Side-chain substitutions in a nanobody against 6-carboxy-5,6,7,8-tetrahydropterin synthase

The target was 6-carboxy-5,6,7,8-tetrahydropterin synthase: MFEITVEATFSSGHYLRNYHGKCENPHGHNYRVLVTLQGKELDESGLLLDFKLLKQVMRPVVNYLDHQMINDLKPFDEVNPSAENLARYFYQETSKQMLEMTNGRVSVKDCVMYETDTSMARYFE

The starting nanobody, numbered sequentially like the target, was: QLQLVESGGGLVQAGGSMRLSCAASRNIDIILMGWHRQAPGKQRELVANILAEFTNYADSVKGRFTISRDNTKNTVYLQMNSLKVEDTAVYYCAAPLFFERSLYWGQGTQVTVSS

Predicted starting complex, target first:
Amino acid sequence: MFEITVEATFSSGHYLRNYHGKCENPHGHNYRVLVTLQGKELDESGLLLDFKLLKQVMRPVVNYLDHQMINDLKPFDEVNPSAENLARYFYQETSKQMLEMTNGRVSVKDCVMYETDTSMARYFE
Amino acid sequence: QLQLVESGGGLVQAGGSMRLSCAASRNIDIILMGWHRQAPGKQRELVANILAEFTNYADSVKGRFTISRDNTKNTVYLQMNSLKVEDTAVYYCAAPLFFERSLYWGQGTQVTVSS
């Protein structure tokens, strides 16, 4: 089994509805997201997937969230934009791209969302 | 909402060439775009896809077909050379959009290759 990981960053605001604490007030983070791919077979160039290609797969999701109040964006207008839910969002959106692009040879293993340098959530299925 | 409109299909002799176009209703610069085809009585299959400079082809068309895009026209092309009777199918433009679990499809364009 091979794995590769690519990191991206974005800066956004959010608040957590019904939290009953400081996080219920709008605030911002410099997010770091790590997407890990997995697969058993390398391509003809000896790569699981080109790192540049994975970066292009992540780009639409990063651009959608970057410099936004995330609570104003679907689906986060109904779902709290916690690190957990953001990790799940990246996982689901990038998994769709991997399935189409690679016909299941490469899949998303997990997504990690750092909300601060020391606090992260991981989503996997 | 994205709309995809295919054009350029028709009748062509075996060994001939044809170019299909897929006009998108909005910017597709960062979207995975693809061509699929469905022959009569068969399952729809991937032909080619493109994301930025990266392309991928089904083995059955490799070396004969070329996918390309013109982002200024929001258009994806499929250049089909050395056409074979087995390339006869309805060709669909497709994209996996955010917030969608499945691909979004155009209406399709018929390609008929006669011997």

All structures and outcomes here were computational predictions, untested by experiment.

1. The first candidate combined L51F in CDR2 with P96L in CDR3. Leu51 had rested against target Leu53, Gln56, Val57 and Met101, and Pro96 against target Lys96. The modelled interface improved, and this became the parent for subsequent changes. Phe51 kept those contacts except Leu53, while Leu96 also reached target Glu100, although binder His36 lost its hydrogen bond to that glutamate. The larger hydrophobic side chains may have filled the interface better, but neither could be credited alone.

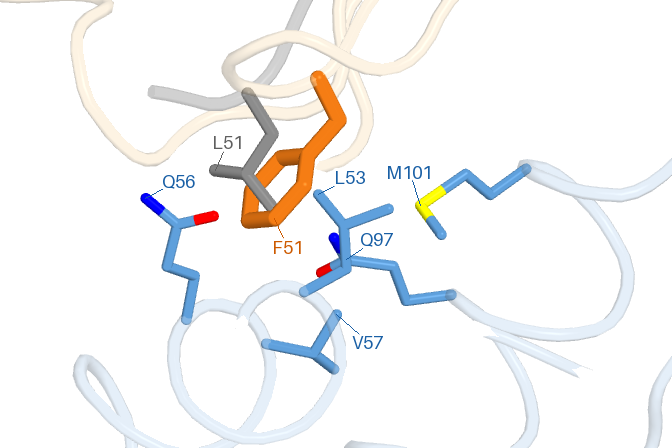
L51F beside target Leu53, Gln56, Val57 and Met101, with the old side chain gray, the new one orange and target residues blue. Dashes in these pictures mark polar contacts in a single prediction; the text follows the consensus of the predictions, so the two can differ.

2. Next came N49F and F51W, both in CDR2. Asn49 had hydrogen-bonded to the backbone of target Glu100, and Phe51 had touched target Gln56, Val57 and Met101. The pair was predicted to weaken binding greatly and was dropped. No reliable binding geometry emerged; the added bulk may have crowded the site.

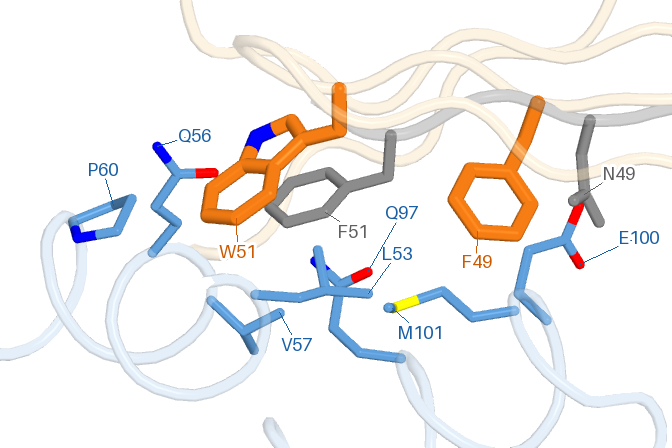
F51W and N49F near target Gln56, Val57, Glu100 and Met101.

3. L32I in CDR1 was paired with F54L in CDR2. Leu32 had contacted target Gln97, Glu100 and Met101, and Phe54 target Leu53 and Met101. The modelled interface deteriorated sharply, so the parent stayed. The nanobody's placement was uncertain, perhaps because isoleucine branches closer to the backbone or because leucine offers less surface than a ring.

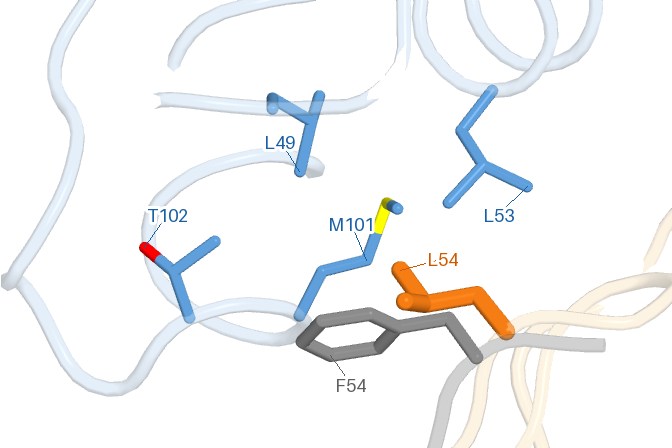
F54L with target Leu49, Leu53, Met101 and Thr102.

4. This candidate joined F51W to its CDR2 neighbour A52E. Phe51 had lain against target Gln56, Val57 and Met101, while Ala52 only grazed target Leu53 and Gln56. It was predicted to bind far more weakly and was set aside. There was no dependable structure to inspect, though a second setback involving tryptophan suggested a size limit at position 51.

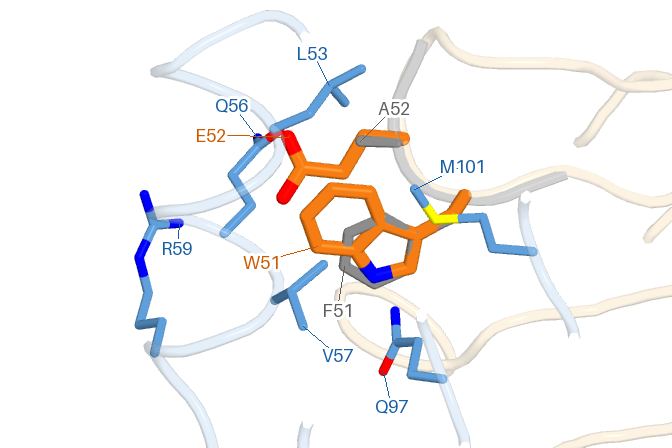
F51W and A52E laid onto the parent's pose, near target Leu53, Gln56, Val57 and Arg59.

5. N49S and F51Y altered the asparagine bonded to the backbone of target Glu100 and the ring touching target Gln56, Val57 and Met101. Together they were expected to reduce affinity greatly, and neither was kept. The complex could not be modelled with confidence. Serine may have been too short for the hydrogen bond, or tyrosine's hydroxyl costly to bury.

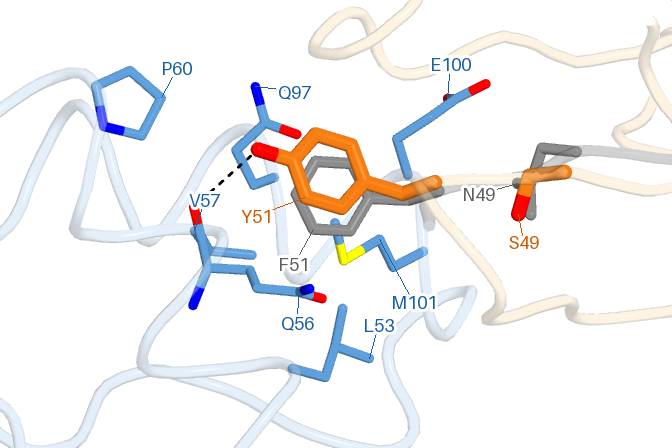
F51Y and N49S beside target Gln56, Val57, Glu100 and Met101.

6. L32Y and F51V changed two residues that shared target Met101, with Leu32 also meeting target Gln97 and Glu100, and Phe51 target Gln56 and Val57. The combination was predicted to diminish binding severely, and the parent stood. No trustworthy contacts were available, but tyrosine could have overfilled one spot, or valine left a gap at the other.

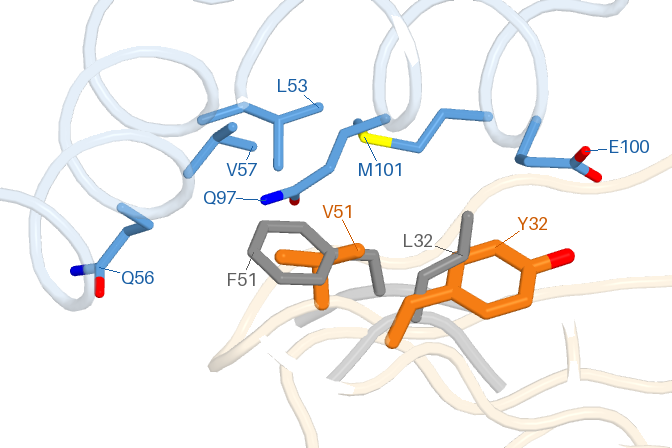
F51V and L32Y among target Gln56, Val57, Gln97, Glu100 and Met101.

7. I30E in CDR1 came with N49V. Ile30 had leaned on target Pro60, and Asn49 had bonded to the backbone of target Glu100. This candidate was predicted to bind more tightly and became the parent. Glu30 formed a salt bridge with target Arg59, Val49 settled against target Met101, and binder Phe51 reached target Leu53. The charge pairing, the nonpolar packing or both apparently outweighed the lost hydrogen bond.

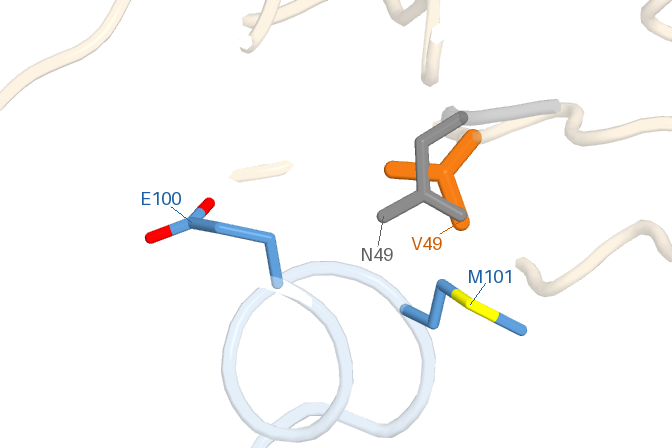
N49V next to target Glu100 and Met101.

8. L32E alone replaced the leucine lying against target Gln97, Glu100 and Met101. The modelled interface deteriorated drastically, so leucine stayed. Although no convincing pose was found, this substitution isolated the importance of position 32. A carboxylate there probably sacrificed hydrophobic contact with target Met101 and repelled target Glu100.

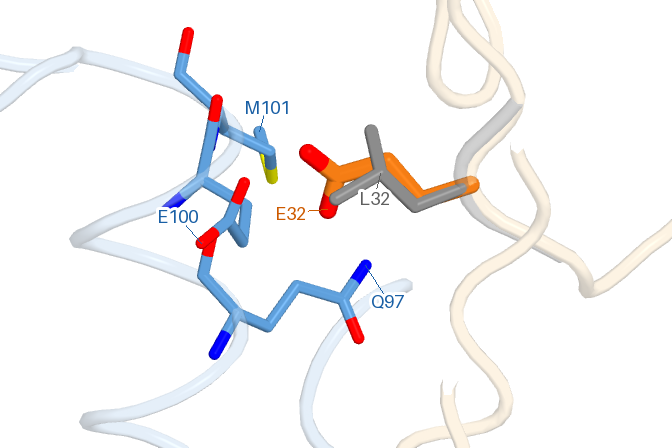
L32E laid onto the parent's pose, beside target Gln97, Glu100 and Met101.

9. L103N changed a CDR3 leucine that only brushed target Glu100. Predicted binding was essentially unchanged, and the parent was retained. Asn103 made similarly slight contact, suggesting a peripheral position where polarity mattered little.

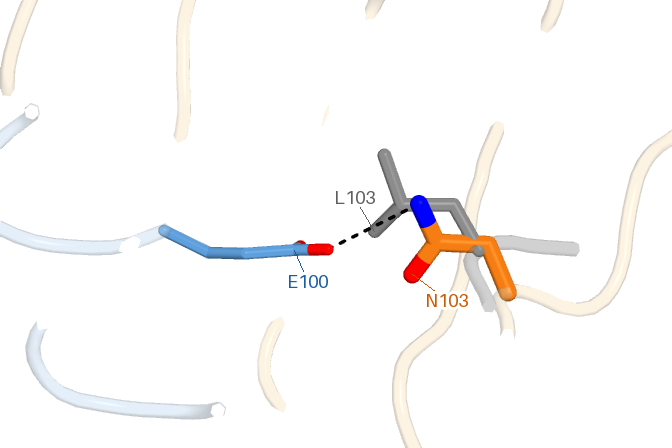
L103N near target Glu100.

10. L32I returned, now with F54I. Leu32 had met target Gln97, Glu100 and Met101, and Phe54 had covered target Leu53 and Met101. These substitutions were expected to reduce affinity steeply and were discarded. The binding mode was unresolved. As in the third candidate, hydrophobicity was preserved, so shape probably mattered at one or both positions.

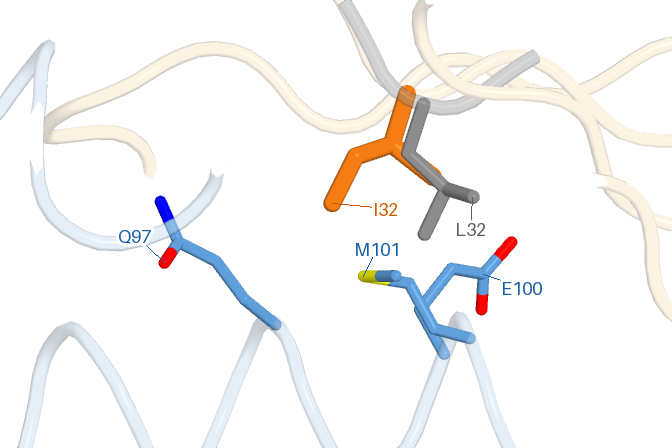
L32I with target Gln97, Glu100 and Met101.

11. L97P replaced a CDR3 leucine in marginal contact with target Lys96. It was predicted to strengthen binding and was carried forward. Pro97 itself scarcely reached target Gln97, but binder Leu96 gained a backbone hydrogen bond to that residue, Phe98 met target Val57, and His36 regained its bond to target Glu100. Losses included the salt bridge from binder Glu30 to target Arg59. Proline restricts the backbone, so it may have helped by shaping the loop and positioning its neighbours.

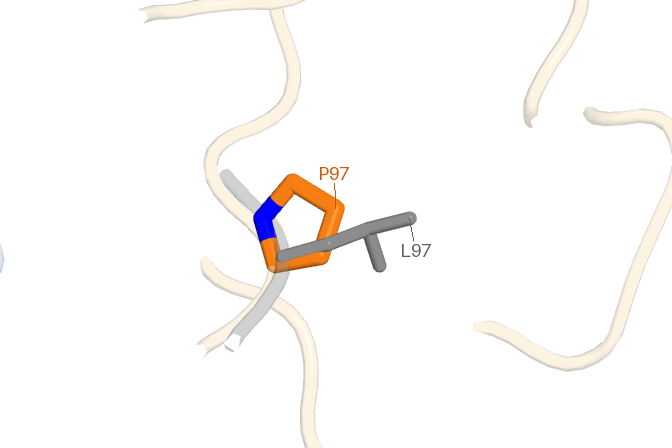
L97P, with no target residue close enough to be drawn.

12. N56M in CDR2 accompanied F98V in CDR3. Asn56 had hydrogen-bonded to the backbone of target Met101, and Phe98 had spanned target Val57, Pro60, Val61 and Gln97. Predicted to bind much more weakly, this candidate went no further. Met56 touched target Met101 and Thr102, but Val98 retained only target Pro60. Uncovering that largely hydrophobic patch was the likelier cause, though the substitutions were not tested separately.

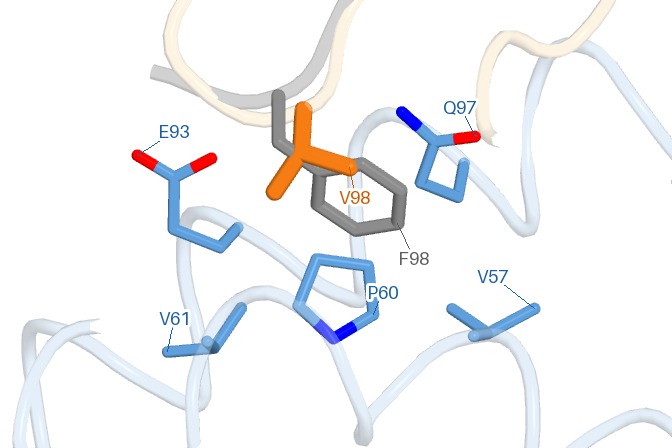
F98V against target Val57, Pro60, Val61 and Gln97.

13. V49K was combined with F51L. Val49 had contacted target Glu100 and Met101, and Phe51 target Leu53, Gln56, Val57 and Met101. The pair was predicted to diminish binding, leaving the parent in place. Lys49 made a salt bridge with target Glu100, but binder His36 lost its bond there, and Leu51 only skimmed the ring's former partners. The new charge pair apparently could not offset these losses.

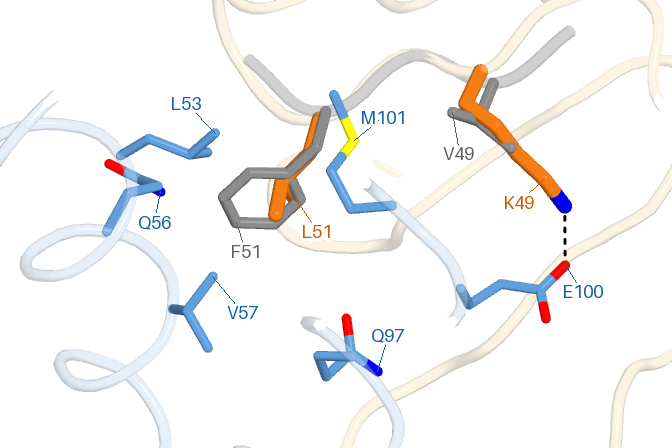
F51L and V49K near target Leu53, Val57, Glu100 and Met101.

14. V49N restored the starting asparagine alongside N56F. Val49 had sat against target Glu100 and Met101, while Asn56 had bonded to that methionine's backbone. The substitutions were expected to enhance affinity, and both entered the parent. Asn49 hydrogen-bonded to the backbone of target Glu100 and Met101, and Phe56 lay against target Leu53 and Met101. Nearby, binder Glu53 gained a salt bridge with target Lys52, and Phe54 exchanged target Met101 for Asp50 and Lys52. Asn49 may have taken over the backbone bonding while the new ring added hydrophobic coverage.

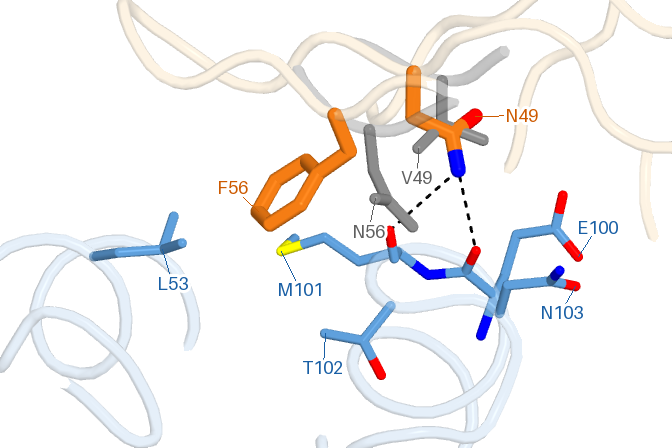
N56F and V49N beside target Leu53, Glu100, Met101 and Thr102.

15. L32K and N49M changed two partners of target Glu100 and Met101: Leu32 had nestled against them, and Asn49 had bonded to their backbone. The modelled interface deteriorated severely, and the parent was kept. The nanobody could not be placed reliably. Methionine lacks asparagine's hydrogen-bonding amide, and burying lysine may have cost more than any attraction to the target's glutamate repaid.

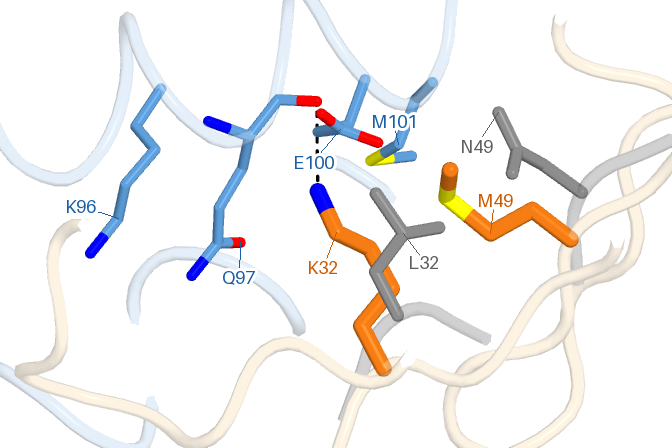
L32K and N49M with target Lys96, Gln97, Glu100 and Met101.

16. F51T was tried with P97Y. Phe51 had covered target Leu53, Gln56, Val57 and Met101, whereas Pro97 lightly touched target Gln97. This pair was predicted to weaken binding greatly and was not adopted. The pose shifted: Thr51 touched and hydrogen-bonded to target Gln68, Tyr97 found no consistent partner, and binder Leu32 and His36 lost their hold on target Glu100. Removing the ring, the loop constraint or both may have unseated the nanobody.

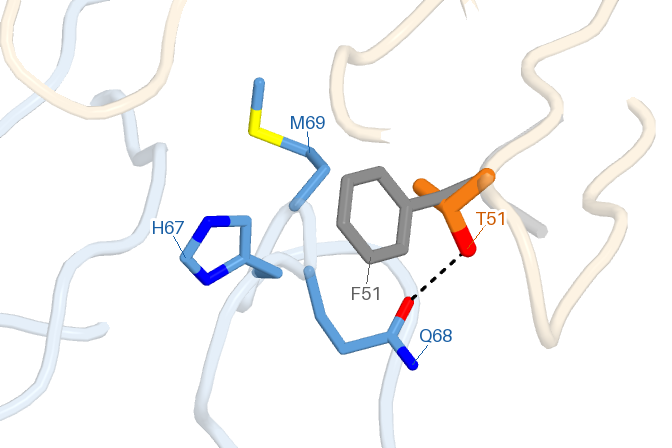
F51T with the parent laid onto the new pose, near target His67, Gln68 and Met69.

The best design was candidate 14, which carried I30E, L51F, N56F, P96L and L97P and was predicted to bind far more tightly than the start, with a confidently modelled interface: QLQLVESGGGLVQAGGSMRLSCAASRNIDEILMGWHRQAPGKQRELVANIFAEFTFYADSVKGRFTISRDNTKNTVYLQMNSLKVEDTAVYYCAALPFFERSLYWGQGTQVTVSS

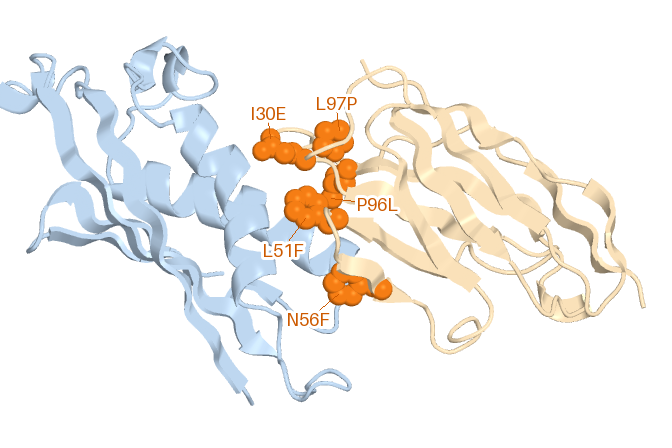
The final complex, with the target pale blue, the nanobody pale orange and side chains differing from the start as orange spheres.

Overall, the predictions favored hydrophobic coverage of the target's helical surface. Binder Phe51, Phe54 and Phe56 gathered around target Leu53, with Phe51, Phe56 and Leu32 also covering target Met101. In CDR3, Phe98 lay across target Val57, Pro60 and Val61, while Phe99, never varied, reached target Tyr64 and Tyr89. Leu96 ran along target Lys96, Gln97 and Glu100, and proline was preferred to leucine at binder position 97, probably for loop shape. Polar contacts complemented this packing, with binder His36 and Asn49 bonding to target Glu100 and binder Glu53 pairing with target Lys52. Binder position 49 accommodated asparagine or valine, and position 103 leucine or asparagine.

The clearest thing to avoid was a negative charge at binder position 32, and every other replacement of that leucine also came with much weaker predicted binding. Candidates that made Phe51 larger, smaller or more polar, or removed the ring from Phe54 or Phe98, fared worse too, although that evidence came from paired substitutions. The models thus favored closely fitting leucine and phenylalanine side chains, supported by hydrogen bonds and salt bridges that left their packing intact.